The starting design is an antibody Fv modelled against a DUF4279 domain-containing protein from Hymenobacter, where it sits on a patch of helices and neighboring loops.

Target sequence: MKYYRLYIGYDKPGFETYDAITQLLGVVPEPWEKHWFSSEQPDSWSYLVVSDDEAPYFDFINIFLDLLEPKLDALLQLGVEKECISLSITYLYTHQCALGFDAQEMLRLGRSGVGLSIDCHEEKDKAR

Starting design: VH: EVTLKESGPALVKPTQTLTLTCTFSGFSLSDENMIAGWIRQPPGKALEWLANIWQYDNKYYNPSLKNRLTISKDTSKNQVVLTMTNMDPVDTATYYCARLVGINFDVWGQGTMVTVSS VL: DIQMTQSPSSLSASVGDRVTITCLASEDIFDVLAWYQQKPGKAPKLLIYAASKLQSGVPSRFSGSGSGTDYTLTISSLQPEDFATYYCQQNLLLSSTFGGGTKVEIK

This is the structural model for those sequences.
Amino acid sequence: MKYYRLYIGYDKPGFETYDAITQLLGVVPEPWEKHWFSSEQPDSWSYLVVSDDEAPYFDFINIFLDLLEPKLDALLQLGVEKECISLSITYLYTHQCALGFDAQEMLRLGRSGVGLSIDCHEEKDKAR
Amino acid sequence: EVTLKESGPALVKPTQTLTLTCTFSGFSLSDENMIAGWIRQPPGKALEWLANIWQYDNKYYNPSLKNRLTISKDTSKNQVVLTMTNMDPVDTATYYCARLVGINFDVWGQGTMVTVSS
Amino acid sequence: DIQMTQSPSSLSASVGDRVTITCLASEDIFDVLAWYQQKPGKAPKLLIYAASKLQSGVPSRFSGSGSGTDYTLTISSLQPEDFATYYCQQNLLLSSTFGGGTKVEIK
Repeated sequence: MKYYRLYIGYDKPGFETYDAITQLLGVVPEPWEKHWFSSEQPDSWSYLVVSDDEAPYFDFINIFLDLLEPKLDALLQLGVEKECISLSITYLYTHQCALGFDAQEMLRLGRSGVGLSIDCHEEKDKAR
Repeated sequence: EVTLKESGPALVKPTQTLTLTCTFSGFSLSDENMIAGWIRQPPGKALEWLANIWQYDNKYYNPSLKNRLTISKDTSKNQVVLTMTNMDPVDTATYYCARLVGINFDVWGQGTMVTVSS
Repeated sequence: DIQMTQSPSSLSASVGDRVTITCLASEDIFDVLAWYQQKPGKAPKLLIYAASKLQSGVPSRFSGSGSGTDYTLTISSLQPEDFATYYCQQNLLLSSTFGGGTKVEIK
């Protein structure tokens, strides 16, 4: 299973910023849940796409940057800093965690100032 | 299939408080992605947004009317409620409730006509 | 508060005509704009969201374009069922503003 996230953190916790990001980006975020260590209000916003290992390649870097780039100035006006925006892939693999990124998407990501996070976990409970 | 139905009085006297109820069918208000709103339309005039209620019970109001409006939801009854205080003849309108997906009103009720007169 | 100026307020056109309706926002709304169709005695119906994205079940003759403060709804070939009033709506900054509406009459 692969979990692709667009993650947006912000300094001042609150639903007002959370709802404004949803409004601005026009996609439904994954449900916010109170963390055992956090405030009663969100300080981050996350959009999740899930695919299985049999699905075609999901071009999450370009798709999430297409969503983000036209709205980046508006996000900054909401109090979101570029260093608090990241794209991630969490890959729950059974045999091999193999990931590749082409030069053009890495250049685009670098120009955006948005970070990339990669988290690979083996699913040891599955047969082999 | 989602449907919405407005209910409330058809006639209200000036200074009275209007209470309108929107009842959802085919969708649960306990769904984490539910957002609802109220819009009105005076006869022959443009649409005017009144209020939205978001999934974590955050409420947003038309700034010109915010002192007169209260929006709430009752997930046990699958209802969204709007109250508007100090009604005036200029508030005569058809009142709609609508569901939002993201930021857009994708499903609307049929509307209920409210007349404010002495 | 963001103001929406919609033009024209009314127009008459023939079946098959290309029709354009414009909305001007008082400030940049970052494509957070929708278009609605309303027939007499009916609730509005969503046509276009995010300035240019077609709502499911809406005919492809409807299209939205624009950016920044200037947005346009186009009907590429007007049909008899397109007789209606059209509204734009911005929904930025957790408030909403509708345009004044454009009544489209078919000759």

Residues are numbered sequentially along each chain. In CDR-H2, heavy-chain Trp54, Tyr56, Asn58 and Tyr60 cover the target's Phe15, Asp19, Thr22 and Trp32. Heavy-chain Glu32 and Asn33 touch the target's Pro31 and Val28, respectively. Heavy-chain Ile103 and light-chain Asn91, Leu93 and Leu94 gather around the target's Gln23, while light-chain Phe30 and Val32 rest on its Leu24. All structures and outcomes here are computed predictions, and none is a laboratory measurement.

## Trial 1: heavy-chain D31E

Heavy-chain Asp31, in CDR-H1, has no stable contact with the target. Lengthening it to glutamate is neither favored nor disfavored by the calculation. Glutamate also finds no lasting partner, which probably explains the indifference, and aspartate stays.

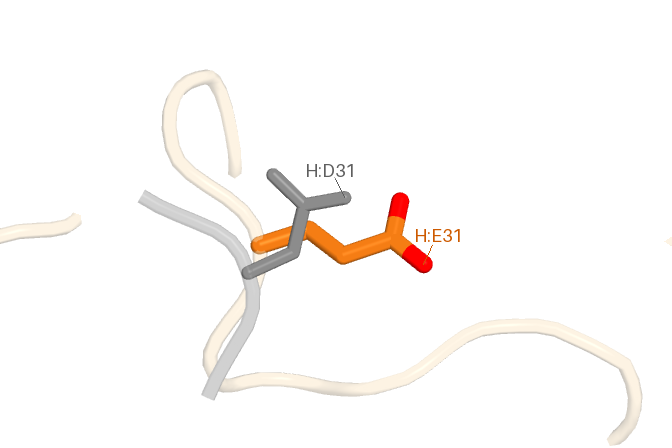
Heavy-chain D31E, with the old side chain in gray and the new in orange; target residues, blue in other close-ups, are too distant to appear. In every panel, a dashed line is a polar contact in that particular model; the text counts only contacts that most of the models share.

## Trial 2: heavy-chain Y56M

Methionine replaces heavy-chain Tyr56, which lies against the target's Phe15 and hydrogen-bonds to the backbone of its Trp32. The calculation strongly disfavors this substitution. The variant cannot be placed reliably, so its contacts are unknown, but methionine has neither an aromatic ring nor a hydroxyl, and either loss could matter.

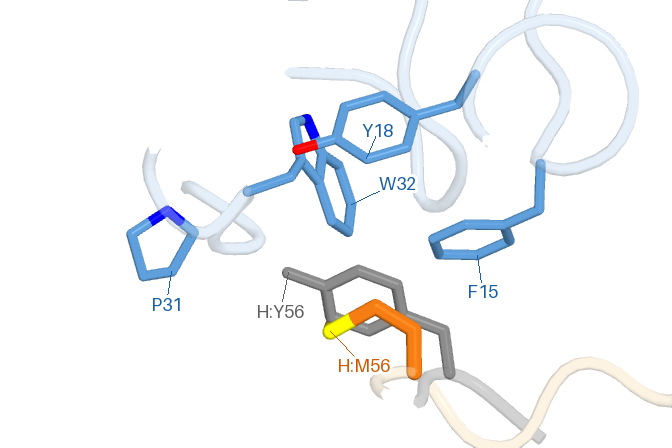
Heavy-chain Y56M beside the target's Phe15, Tyr18, Pro31 and Trp32.

## Trial 3: heavy-chain Y60I

Heavy-chain Tyr60 packs against the target's Asp19 and hydrogen-bonds to it. Isoleucine in its place is strongly disfavored, and no dependable binding geometry emerges. A short, branched hydrocarbon cannot donate a hydrogen bond to a carboxylate, which is a plausible cause.

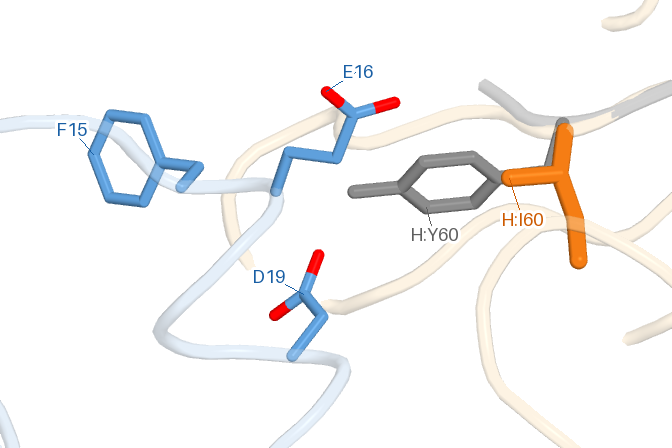
Heavy-chain Y60I, overlaid on the earlier design's pose, with the target's Phe15, Glu16 and Asp19.

## Trial 4: heavy-chain W54Y

This trial puts tyrosine in place of heavy-chain Trp54, which rests on the target's Asp19 and Thr22. The calculation shows no clear preference, so tryptophan remains.

Tyrosine contacts the target's Asp19 and Gln23, hydrogen-bonding to the latter, and heavy-chain Tyr56 gains contact with the target's Tyr18. However, heavy-chain Asn58 loses its hydrogen bond to Asp19, and the light-chain Leu94 backbone loses its bond to Gln23. The gains and losses appear to cancel.

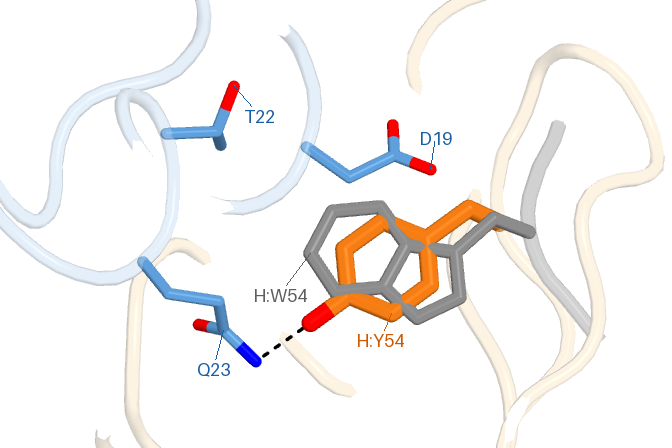
Heavy-chain W54Y with the target's Asp19, Thr22 and Gln23.

## Trial 5: light-chain D31E

Light-chain Asp31, in CDR-L1, only grazes the target's Lys71. With glutamate here the design fares about the same, and the substitution is not kept. Although a longer acid might seem able to reach the lysine, it forms no persistent contact, so a nearby opposite charge does not guarantee a salt bridge.

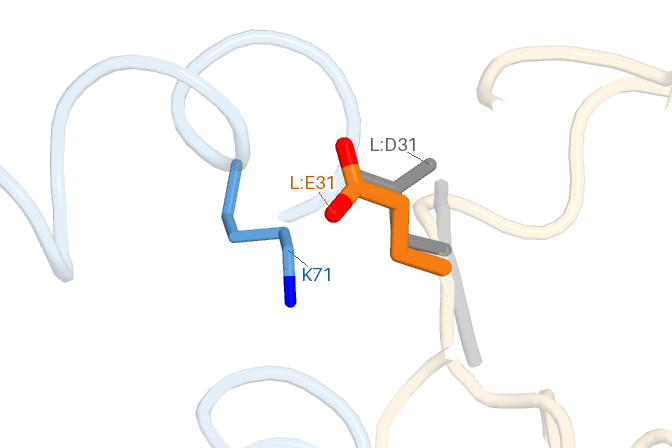
Light-chain D31E near the target's Lys71.

## Trial 6: heavy-chain N58F

Heavy-chain Asn58, which touches the target's Phe15 and hydrogen-bonds to its Asp19, becomes phenylalanine. The variant is heavily disfavored by the calculation, and its position on the target is uncertain. Phenylalanine gives up the polar group and may also crowd the carboxylate with a bulky nonpolar ring.

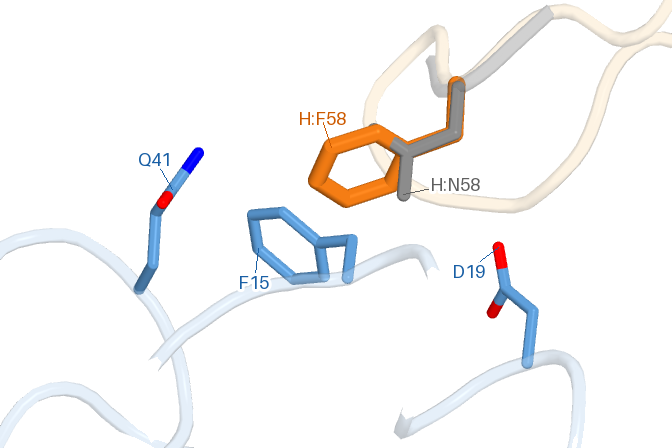
Heavy-chain N58F, superimposed on the earlier design's pose, with the target's Phe15, Asp19 and Gln41.

## Trial 7: heavy-chain N58S

The same heavy-chain Asn58, in contact with the target's Phe15 and Asp19, now becomes serine. The calculation favors the change, and this variant becomes the best design so far.

Serine keeps the hydrogen bond to Asp19 but no longer packs against Phe15, so contacts alone do not explain the gain. Taken with the phenylalanine result, it suggests that a small hydrogen-bond donor fits most easily here.

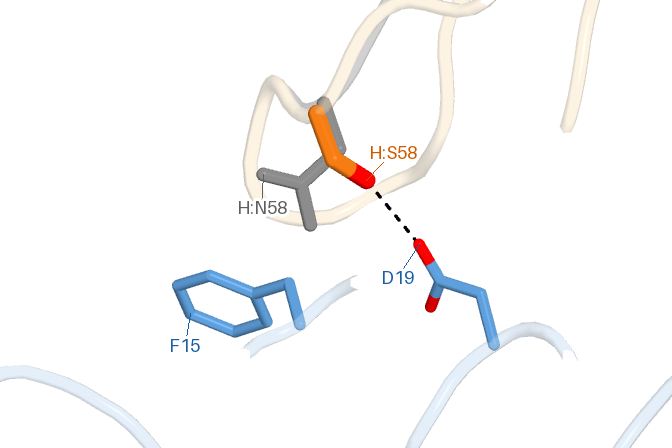
Heavy-chain N58S with the target's Phe15 and Asp19.

## Trial 8: heavy-chain W54F

In the design carrying N58S, heavy-chain Trp54 lies across the target's Asp19, Thr22 and Gln23. Exchanging it for phenylalanine makes little difference, and tryptophan is retained. The smaller ring keeps Asp19 and Gln23 but loses Thr22, while heavy-chain Tyr56 again picks up the target's Tyr18. An aromatic face seems to be enough at this position.

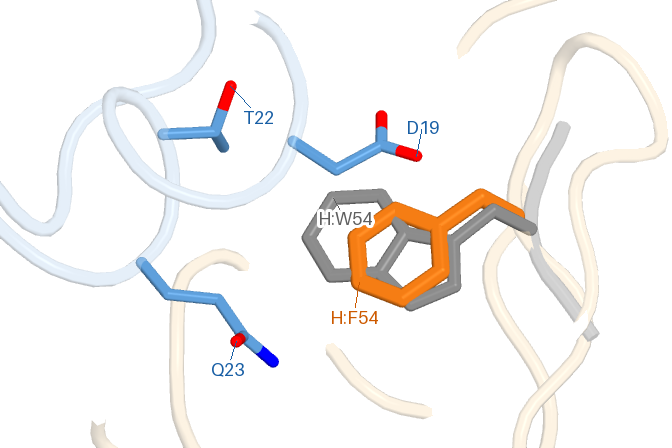
Heavy-chain W54F beside the target's Asp19, Thr22 and Gln23.

## Trial 9: heavy-chain G102S

Serine replaces heavy-chain Gly102, a CDR-H3 residue without a consistent target contact. The calculation is indifferent, leaving the best design so far unchanged. Serine merely brushes the target's loop residues Gly26 and Val28, probably too lightly to matter.

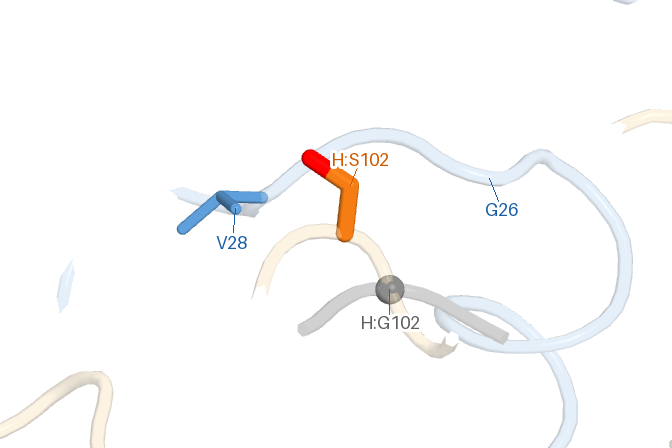
Heavy-chain G102S near the target's Gly26 and Val28.

## Trial 10: heavy-chain G102P

Heavy-chain Gly102, still without a regular partner on the target, is changed to proline. This substitution is favored by the calculation and is carried forward with N58S.

Proline packs against the target's Thr22, Gly26 and Val28, and its backbone hydrogen-bonds to Gln23. Its ring probably fills space where the target's helix gives way to a loop. It may also restrain CDR-H3 in a way that glycine and serine cannot.

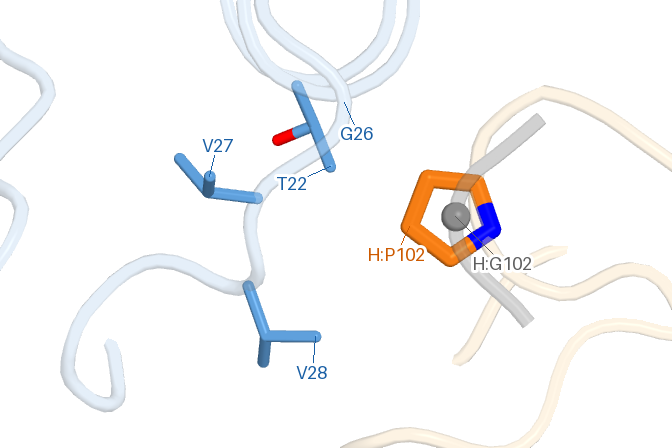
Heavy-chain G102P with the target's Thr22, Gly26, Val27 and Val28.

## Trial 11: light-chain L94A

Light-chain Leu94, in CDR-L3, lies along the target's Glu16, Asp19, Ala20 and Gln23, and its backbone hydrogen-bonds to Gln23. Alanine here is disfavored relative to the best design so far.

The methyl group holds no lasting contact, and heavy-chain Pro102 loses its bond to Gln23. Heavy-chain Ser58 now touches the target's Phe15, and the light-chain Asn91 backbone bonds to Gln23, but these apparently cannot replace leucine's coverage of the helix.

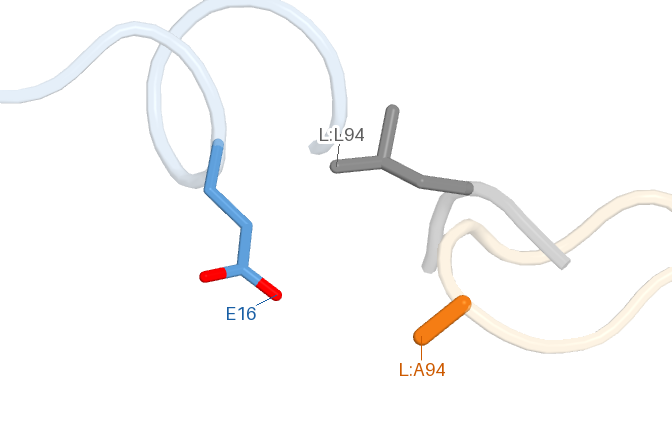
Light-chain L94A near the target's Glu16, with the old binder overlaid on the new pose.

## Trial 12: heavy-chain Y56R

Arginine replaces heavy-chain Tyr56, which at this stage contacts the target's Phe15 and Trp32 and hydrogen-bonds to the Trp32 backbone. The calculation disfavors the exchange. Arginine still reaches Phe15 but loses its hold on Trp32. Although it can donate hydrogen bonds, its flexible chain probably positions a donor less well than tyrosine's rigid ring does.

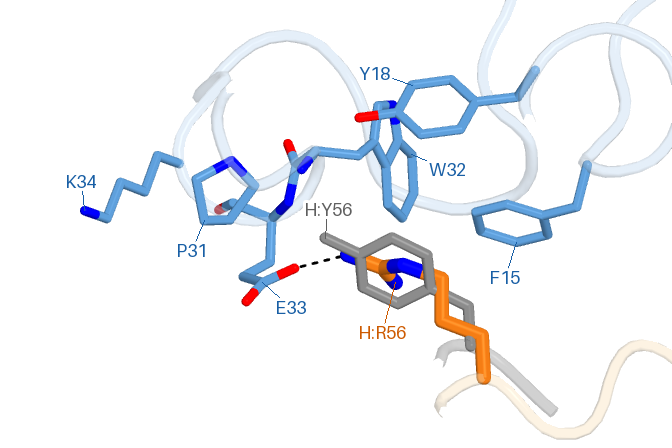
Heavy-chain Y56R among target residues including Phe15, Tyr18, Pro31 and Trp32.

## Trial 13: heavy-chain Y60F

Heavy-chain Tyr60 now packs against the target's Glu16 and Asp19 and still hydrogen-bonds to Asp19. Phenylalanine at this position is strongly disfavored, and the calculation yields no trustworthy arrangement of the complex. Since only the hydroxyl is removed, its bond to Asp19 is the likely missing element, a reading that also fits the isoleucine result.

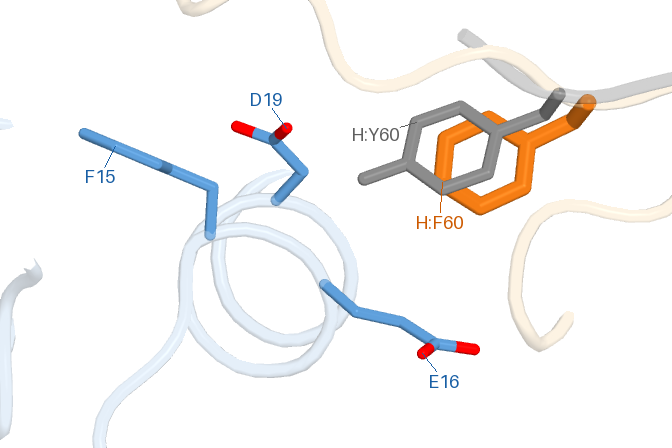
Heavy-chain Y60F with the target's Phe15, Glu16 and Asp19.

## Trial 14: heavy-chain I103P

Proline replaces heavy-chain Ile103, which leans on the target's Gln23 from CDR-H3. The calculation favors this variant, making it the best design so far.

Pro103 touches the target's Gly26 and accepts a hydrogen bond from Gln23 through its backbone. The light-chain Asn91 backbone also gains a bond to Gln23, while those of heavy-chain Pro102 and light-chain Leu94 lose theirs. Because hydrogen bonds are mostly exchanged, the benefit may come from the new packing or from adjacent prolines stiffening the loop.

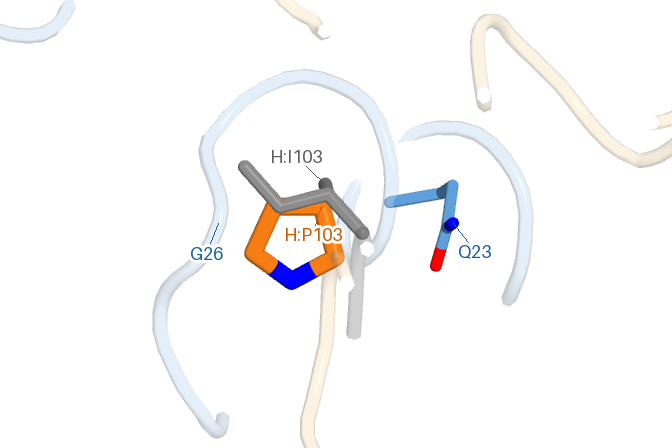
Heavy-chain I103P beside the target's Gln23 and Gly26.

## Trial 15: heavy-chain Y56K

Heavy-chain Tyr56, still against the target's Phe15 and Trp32 and bonded to the Trp32 backbone, becomes lysine. The substitution is disfavored by the calculation, so tyrosine stays. Like arginine, lysine keeps only the Phe15 contact, which suggests again that a long, flexible side chain cannot engage Trp32 as tyrosine does.

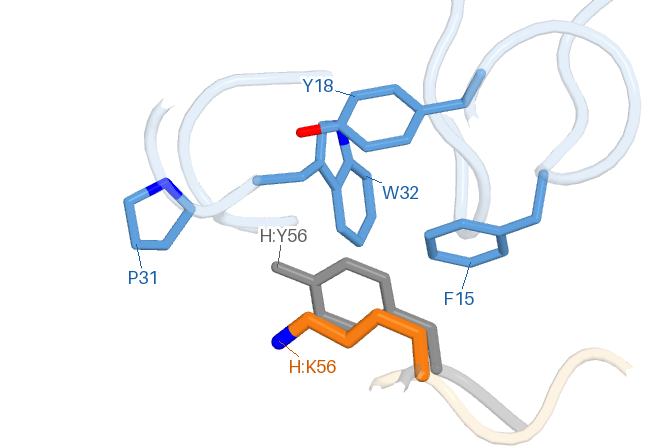
Heavy-chain Y56K with the target's Phe15, Tyr18, Pro31 and Trp32.

## The resulting design and what the target wants

The best design overall carries heavy-chain N58S+G102P+I103P. The calculation strongly favors it over the starting design and predicts its interface with confidence.

Final design: VH: EVTLKESGPALVKPTQTLTLTCTFSGFSLSDENMIAGWIRQPPGKALEWLANIWQYDSKYYNPSLKNRLTISKDTSKNQVVLTMTNMDPVDTATYYCARLVPPNFDVWGQGTMVTVSS VL: DIQMTQSPSSLSASVGDRVTITCLASEDIFDVLAWYQQKPGKAPKLLIYAASKLQSGVPSRFSGSGSGTDYTLTISSLQPEDFATYYCQQNLLLSSTFGGGTKVEIK

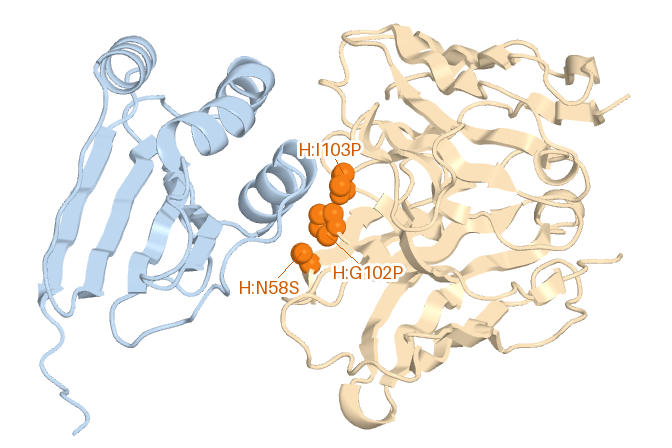
The whole final complex, with the target in pale blue, the binder in pale orange and the side chains that differ from the start as orange spheres.

The predictions favor a binder that covers the target's helical surface from Phe15 to Leu24 and supplies hydrogen-bond partners for Asp19 and Gln23. Asp19 is best served by hydroxyls, from tyrosine at heavy-chain position 60 and the small serine at 58. Gln23 is met by backbone groups from CDR-H3 and CDR-L3, with prolines preferred at heavy-chain positions 102 and 103. Tyrosine at heavy-chain position 56 bridges the target's Phe15 and Trp32, and leucine at light-chain position 94 provides packing along the helix. Heavy-chain position 54 accepts tryptophan, tyrosine or phenylalanine about equally, and either acid serves at position 31 of either chain.

The predictions argue against removing the hydroxyl at heavy-chain position 60, placing a bulky nonpolar ring at 58, trading the tyrosine at 56 for a flexible side chain, or trimming light-chain Leu94 to alanine.